# Side-chain swaps in a minibinder for ribosomal protein uS8

A lone tryptophan ends the target chain, and its broad ring lies on a strand in the binding site, among leucine-bearing loops and charged side chains. The target is small ribosomal subunit protein uS8 from Planctomycetota, and the binder is a 73-residue minibinder with three helices.

Target sequence: MLTRIRNAIERRKATVDVLGSNTCRGILGVMRAEGYVQGYDEIDDGRQGLIRVHLKYGPDGEQVITHLRRESKPSRRVYRKTSDIAPVLGGLGVGIYTTPQGILSDRQARRLNVGGELLCTIW

Starting binder: NPEIDEAITQLALKEAKKVYNKALEVRRQLKKSGGEEITMKDIYSIVYNFLLRNAPKYADKAFTYFKKWVKSQ

Structure prediction before any mutation:
Amino acid sequence: MLTRIRNAIERRKATVDVLGSNTCRGILGVMRAEGYVQGYDEIDDGRQGLIRVHLKYGPDGEQVITHLRRESKPSRRVYRKTSDIAPVLGGLGVGIYTTPQGILSDRQARRLNVGGELLCTIW
Amino acid sequence: NPEIDEAITQLALKEAKKVYNKALEVRRQLKKSGGEEITMKDIYSIVYNFLLRNAPKYADKAFTYFKKWVKSQ
């Protein structure tokens, strides 16, 4: 998902289609709430489904997302307890965590006092 | 009312300048600590995203003023 979104932004695409999964929906929900995407649509293709992501750009084609980095990998997992959840770029960016409470931003995870696995960082 | 719209745009611009200065401070601290370096492209994106979140109707005009202001520094 992240690689498809990053590549679409570099090519200045208006939309990008990603495979539907609960994890993808969770990440896109946080991204929409934080203003990184315009929104997304569910597309029933008769199978697992697709999600069409509507990307944002500035008035002169400026990218709204300039950093989209996967943090936790099968080769090296990144877990943070609540006290270890630090703001990304002093609060200027966002971290996305999978937690027992769902997929949350770093801000939401701190507010709910839950830790989890750091999936990605965005700015 | 164009006078009110311009006043709101100027307030949004003032806030954008504050975000820009914060982003420059974050960049300086990351460079000092040997951390990941953020670029001016990153900073412009951060400022624009701030404007979209906080003043969406005025974001494009305020961002245009903001870019002009940066060039004049």

All structures and binding changes here come from a computational model's assessment of each variant's interface, and none is measured.

At the start, the binder's first helix meets target L89 and L92, and the following loop covers target W123. Helix 2 runs past target Q63, V64 and T66, while helix 3 reaches the target loop around P59. Each candidate is built on the current lead, the best design so far.

## K22W and V26W

The K22W and V26W swaps together compromise predicted affinity for the target. In helix 1, binder K22 lies against target L92 and hydrogen-bonds to the backbone of target G90, while binder V26 touches target L89. The tryptophans keep the leucine contacts, and W26 also reaches target G90, but the hydrogen bond disappears. That loss or the added bulk may be responsible. The starting design remains the current lead.

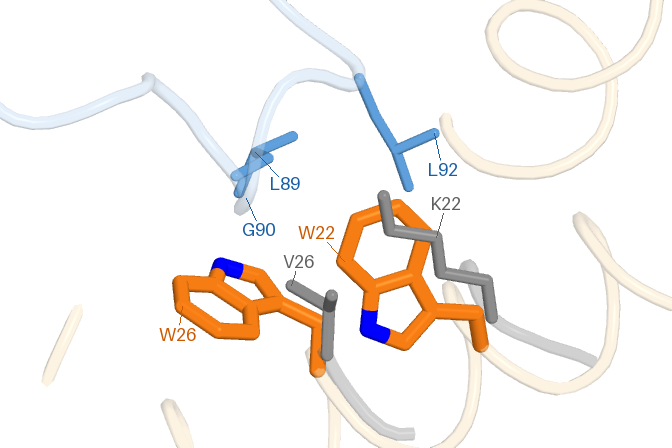
K22W and V26W beside target L89, G90 and L92, with old side chains in gray, new ones in orange and target residues in blue. Here and below, any dashes link polar atoms that lie close in one sampled model; the text follows the consensus of the predictions, so the two can differ.

## I38K

Carrying I38K, the binder is predicted to interact with the target far more weakly than the current lead does. Binder I38, in the loop, nestles against target L89 and W123. With lysine there, the binder cannot be placed reliably, so its new contacts are unknown. A likely cause is the cost of burying a charge in a hydrophobic patch. The swap is dropped.

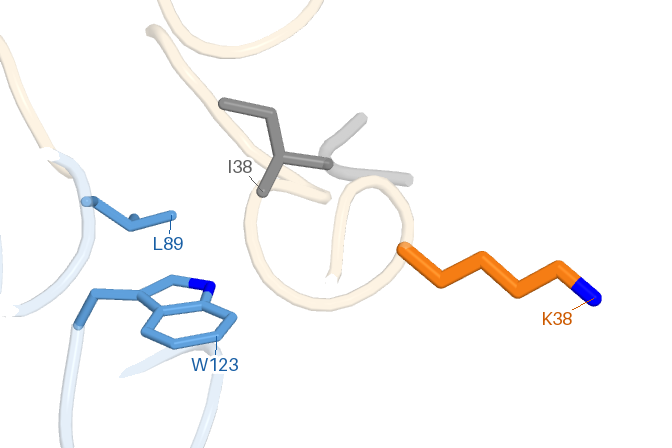
I38K laid onto the earlier design's pose, with target L89 and W123.

## Y48W and N49S

Here's the takeaway for Y48W with N49S: predicted binding deteriorates. In helix 2, tryptophan covers the same target residues as binder Y48, namely G58, P59 and V64. Binder N49 rests on target Y36 and V64, which the shorter serine only grazes. Thinner packing at 49 is a plausible cause, though the larger ring at 48 could also contribute. Neither swap is kept.

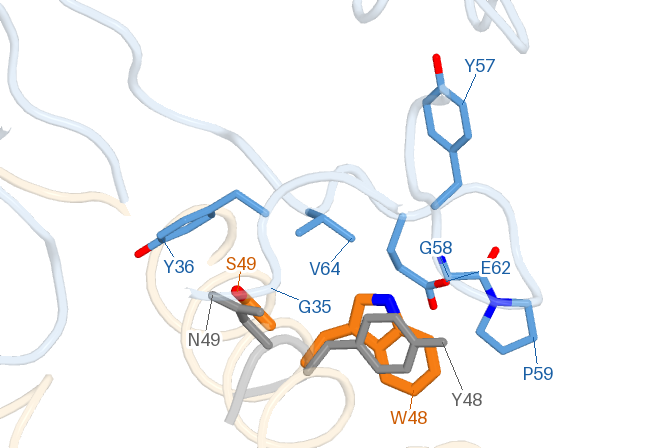
Y48W and N49S near target Y36, G58, P59 and V64.

## I38L

For the I38L candidate, modelled binding comes out level with the current lead. Leucine sits against target L89 and W123 just as isoleucine does. Taken with the lysine result, this suggests that the loop position needs hydrophobic character more than a particular branching pattern. The current lead keeps I38.

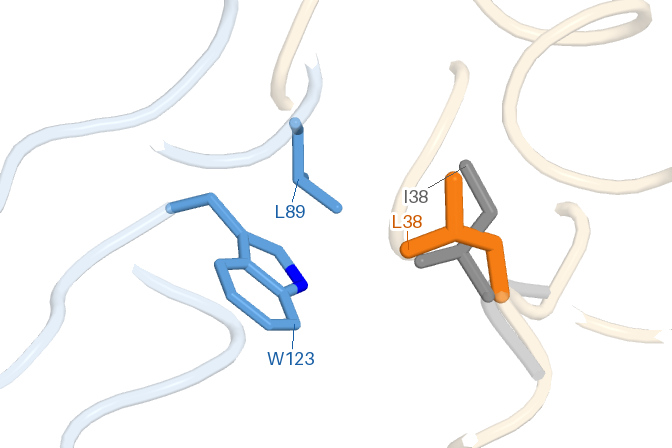
I38L beside target L89 and W123.

## N49H and L52Q

The N49H and L52Q swaps greatly boost predicted affinity. In helix 2, histidine retains the asparagine's contacts with target Y36 and V64, extends to target G35 and hydrogen-bonds to the backbone of target E34. Its ring offers both a flat packing surface and polar nitrogens. Binder L52 only brushes target K56 and V64, and Q52 brushes just K56.

The contacts point toward H49, but the swaps arrive together, so neither can take sole credit. Both enter the current lead.

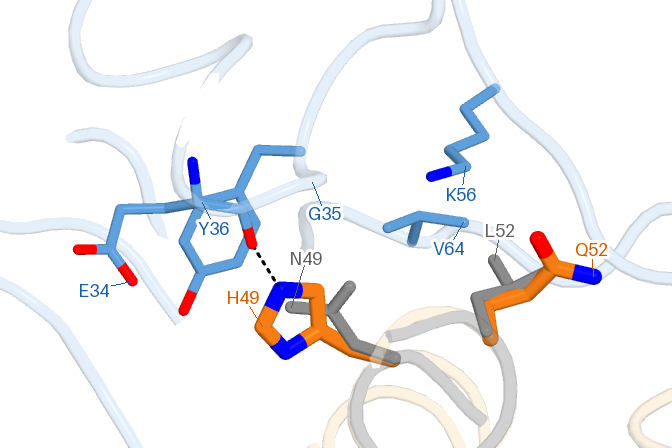
N49H and L52Q with target E34, G35, Y36, K56 and V64.

## Y65R

With Y65R, the binder's computed interaction with the target matches that of the current lead. Neither tyrosine nor arginine makes lasting contact with the target from this helix 3 position, which probably explains why so large a chemical change matters so little. The swap is not carried forward.

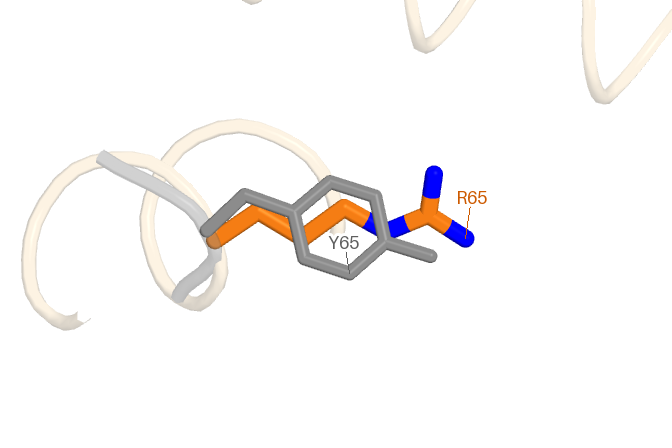
Y65R, with no target residue near enough to be drawn.

## I46H

The takeaway for I46H is that predicted binding deteriorates sharply. In the current lead, I46 in helix 2 presses against target L92 and W123. Histidine still touches target L92 and even hydrogen-bonds to its backbone, but leaves W123. Helix 1 contacts also rearrange: binder K22 loses target G90 and L92, and binder V26 trades target L89 for L92. A new hydrogen bond seems poor compensation for disturbing this hydrophobic cluster, and I46 stays.

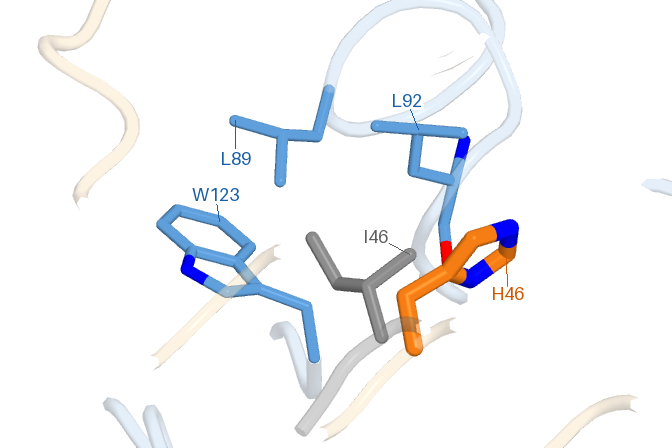
I46H among target L89, L92 and W123.

## E36R and K67E

For E36R with K67E, the result is a loss in predicted binding relative to the current lead. Binder E36, in the loop, forms a salt bridge with target R69 and a hydrogen bond with target H67. Binder K67, in helix 3, pairs with target D60 and E62.

The reversals remove these links, putting arginine near target R69 and glutamate near target E62. Replacing attraction with repulsion probably explains the loss, although each swap's share is unknown. Both are discarded.

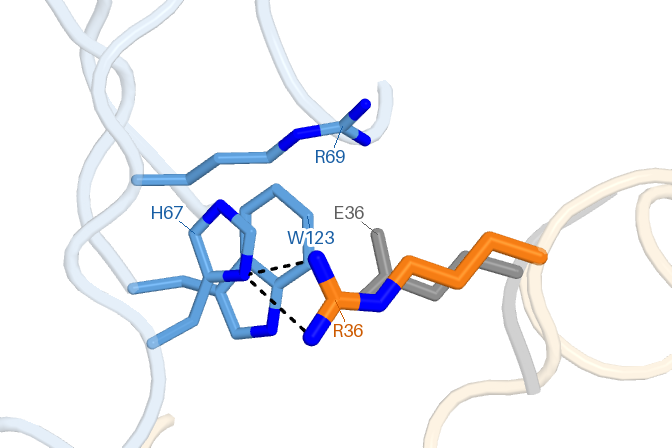
E36R beside target H67, R69 and W123.

## S45I

The S45I swap severely compromises predicted affinity. Binder S45, in helix 2, lies close enough to hydrogen-bond to the backbone of target Q63 and V64. Isoleucine touches target V64 and T66 but has no hydroxyl for those bonds. Binder K41 also loses target Q63, and binder E36 loses target W123, as if the branched side chain were wedging the surfaces apart. The swap is dropped.

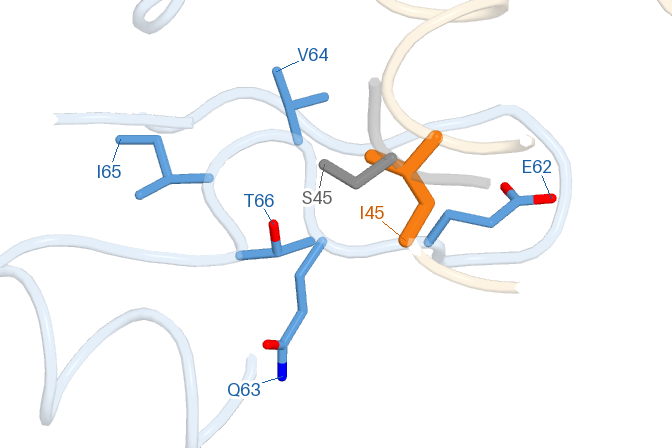
S45I facing target Q63, V64 and T66.

## E36D

Carrying E36D, the binder is expected to hold the target about as well as the current lead does. The shorter aspartate keeps the loop's salt bridge to target R69 and its contact with target W123, but gives up the hydrogen bond to target H67. That bond appears dispensable while the charge pair remains. The current lead keeps E36.

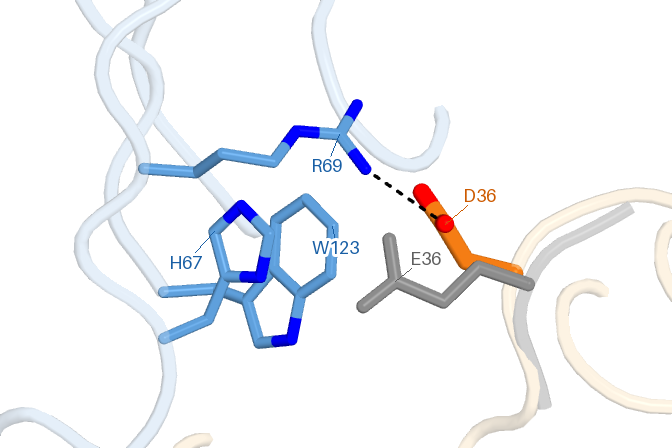
E36D beside target H67, R69 and W123.

## S45F

Here's the takeaway for S45F: modelled binding deteriorates. Phenylalanine lies against target E62 and Q63, and the serine's bonds to the target backbone are gone. As with isoleucine, binder K41 parts from target Q63 and binder E36 from target W123. Crowding again seems likely, although the larger ring costs less than isoleucine does, so shape may matter as well as size. The candidate is set aside.

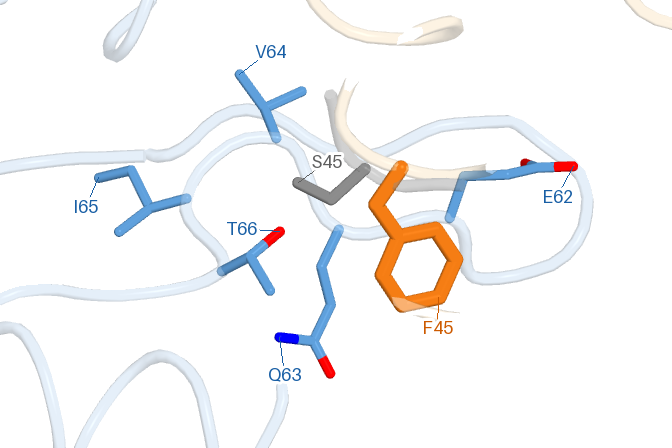
S45F facing target E62, Q63, V64 and T66.

## K41T

For K41T, predicted binding shows parity with the current lead. Binder K41, in helix 2, hydrogen-bonds to target Q63 and lies along target Q63 and T66, whereas threonine hardly reaches T66. The lysine's contacts thus seem to add little, and their loss alone is unlikely to explain the results at binder position 45. K41 stays.

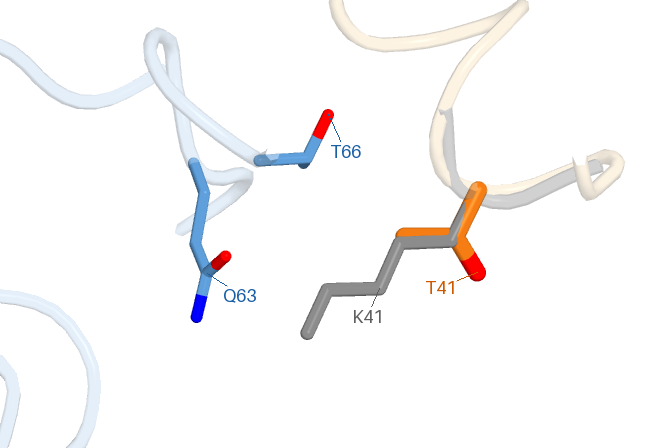
K41T near target Q63 and T66.

## F63V

The F63V swap spares predicted affinity. In helix 3, binder F63 leans on target P59 and E62, and valine retains only the proline contact. Elsewhere, binder Y48 picks up target E62 and binder K41 loses target Q63. A smaller hydrophobic side chain appears sufficient here, but it offers no gain and is not adopted.

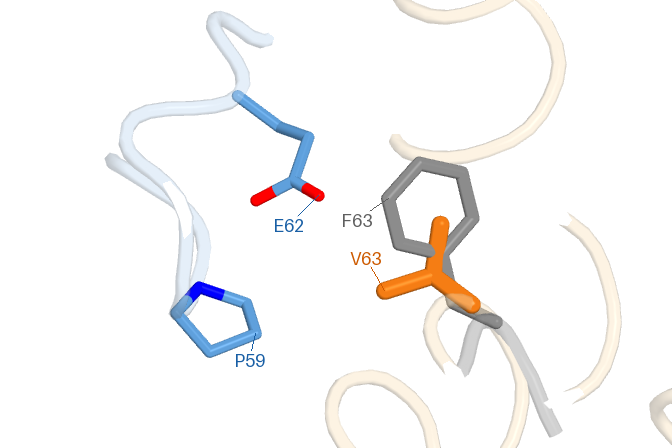
F63V beside target P59 and E62.

## S45Q and H49M

Carrying S45Q and H49M, the binder forms a weaker predicted interaction than the current lead. Glutamine reaches target V64, T66 and W123 without the serine's backbone bonds. Methionine covers target G35, Y36 and V64 as histidine does, but cannot bond to the backbone of target E34, which binder R53 now does instead. Bulk at 45 or the lost polar contacts of either helix 2 position could be responsible. Neither swap is kept.

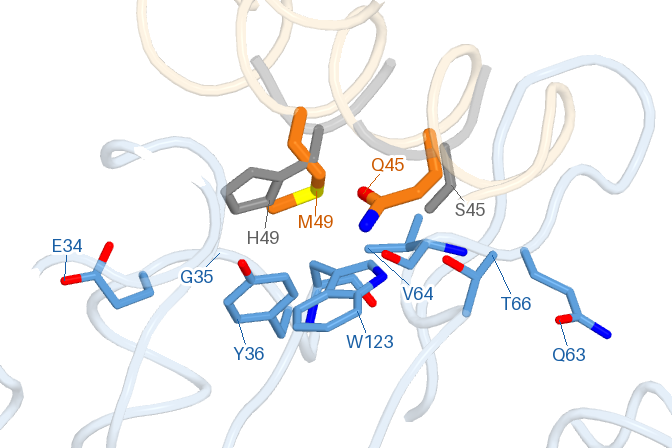
S45Q and H49M with target E34, Y36, V64, T66 and W123.

## S45G

The takeaway for S45G is that predicted binding improves. Glycine surrenders the serine's hydrogen bonds and only skims target Q63 and V64, while binder K41 gains a salt bridge with target E10. The local contacts do not explain the gain. One reading is that removing the side chain lets helix 2 settle more comfortably against the target backbone, which fits the setbacks with isoleucine, phenylalanine and glutamine. G45 joins the current lead.

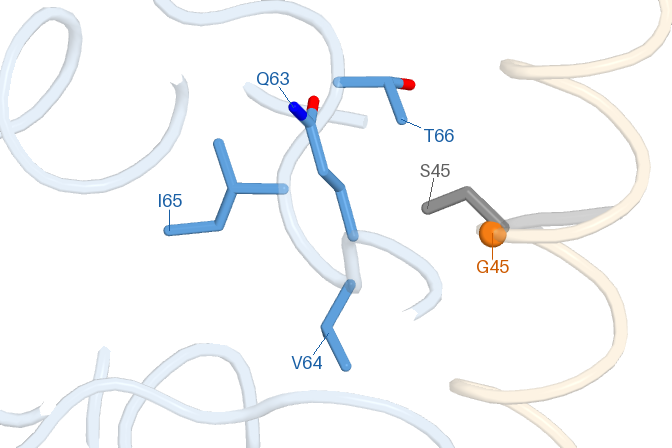
S45G facing target Q63, V64, I65 and T66.

## Y48S

For the Y48S candidate, computed binding shows a gain over the current lead. The tyrosine in helix 2 spreads across target G58, P59 and V64, while serine makes only glancing contact with G58 and V64. Meanwhile, binder Q52, one helical turn away, gains a hydrogen bond to the backbone of target Y57. Removing the ring may give the glutamine access to that loop. S48 is carried forward.

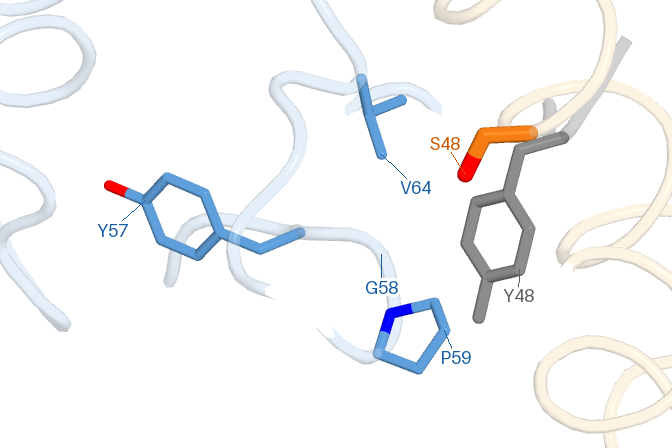
Y48S beside target Y57, G58, P59 and V64.

## G45D

The G45D swap drastically compromises predicted affinity. Glycine in helix 2 makes only faint contact with target Q63, V64 and T66, and with aspartate no dependable bound arrangement emerges. The swap probably restores crowding and also forces a negative charge close to backbone carbonyls. The current lead keeps G45.

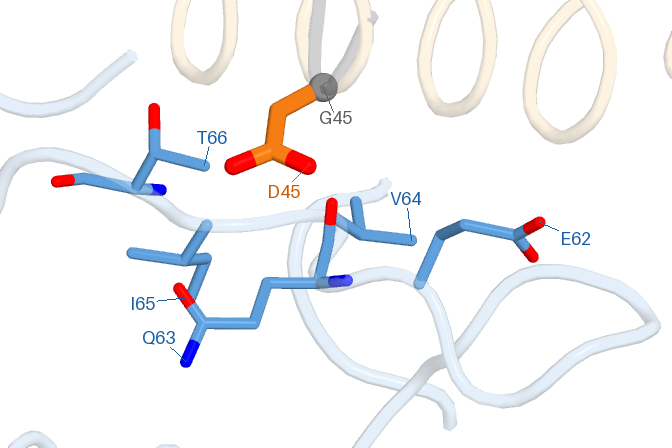
G45D laid onto the earlier design's pose, with target E62, Q63, V64 and T66.

## Q52E and K67N

With Q52E and K67N, the binder's modelled interaction is far weaker than that of the current lead. In helix 2, glutamate gains a salt bridge with target K56 but loses the glutamine's bond to the backbone of target Y57. In helix 3, asparagine offers a hydrogen bond to target E62 in place of the lysine's salt bridges with target D60 and E62. Binder D42 also loses a hydrogen bond to target W123.

Both swaps make the binder more negative near an acidic target loop, which may add to the cost. Their effects cannot be separated, and both are dropped.

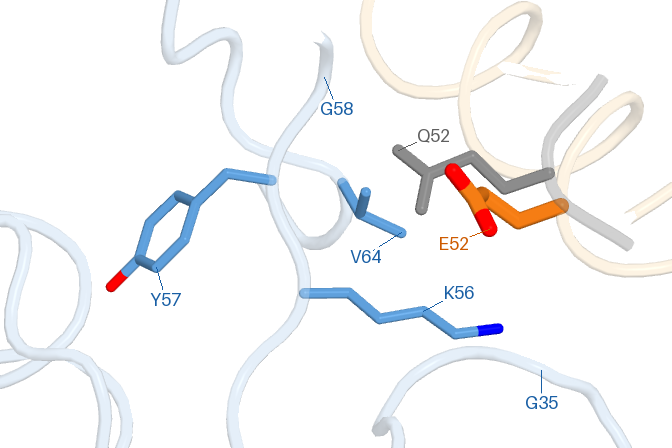
Q52E near target K56, Y57, G58 and V64.

## I46L and Q52K

Here's the takeaway for I46L with Q52K: predicted binding deteriorates. In helix 2, leucine adds target L89 and W123 to the isoleucine's contact with target L92. Lysine keeps the bond to the backbone of target Y57 and also touches target V64. However, binder D42 loses its hydrogen bond to target W123, and binder H49 loses target G35. The helix may sit less well overall, but the contacts do not show which swap is responsible. Neither is kept.

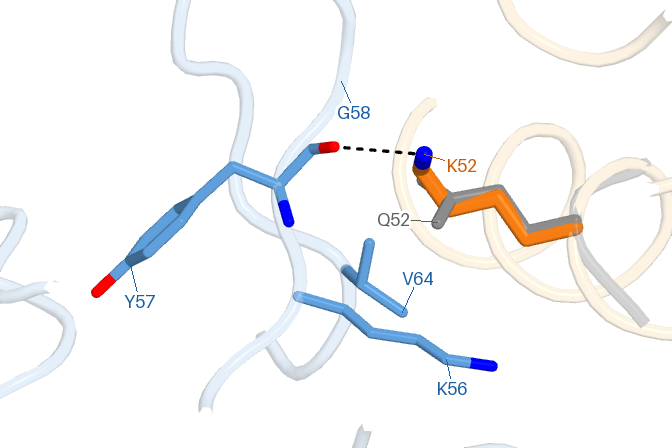
Q52K near target K56, Y57, G58 and V64.

## The design with S45G, Y48S, N49H and L52Q

The best design overall carries S45G, Y48S, N49H and L52Q, all in helix 2. It is predicted to bind far better than the starting design, and its interface is modelled with confidence.

Final binder: NPEIDEAITQLALKEAKKVYNKALEVRRQLKKSGGEEITMKDIYGIVSHFLQRNAPKYADKAFTYFKKWVKSQ

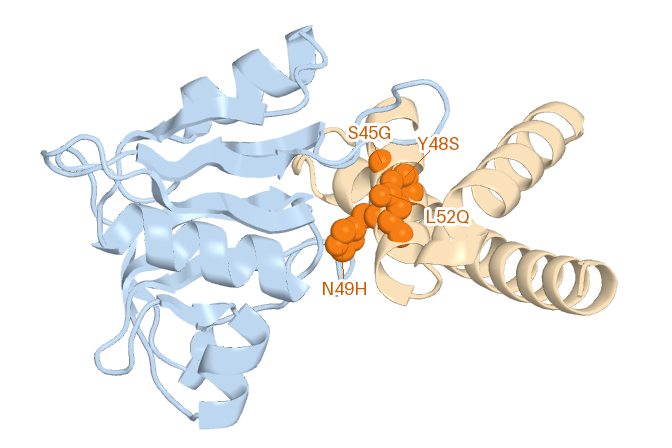
The whole final complex, with the target in pale blue, the binder in pale orange and the side chains that differ from the start as orange spheres.

## What this target wants from a binder

The predictions favor hydrophobic cover for target L89, L92 and W123, supplied by binder V26, I38 and I46. Leucine serves equally well at 38, whereas lysine there or histidine at 46 is very costly. Around this patch, binder K22 bonds to the backbone of target G90, and binder D42, which is never varied, bonds to target T66 and W123.

Along helix 2, they favor small residues facing the target loop around V64, with glycine at 45 and serine at 48. They also favor polar side chains that reach the target backbone: binder H49 to target E34 and binder Q52 to target Y57, introduced as a pair.

At the edges, they favor complementary charges, with an acid at binder 36 for target R69 and lysine at binder 67 for target D60 and E62. Binder positions 41, 63 and 65 tolerate the swaps tried. The changes to avoid are bulk or negative charge at 45, paired tryptophans at 22 and 26, polar groups within the hydrophobic patch, and reversal of both edge charges.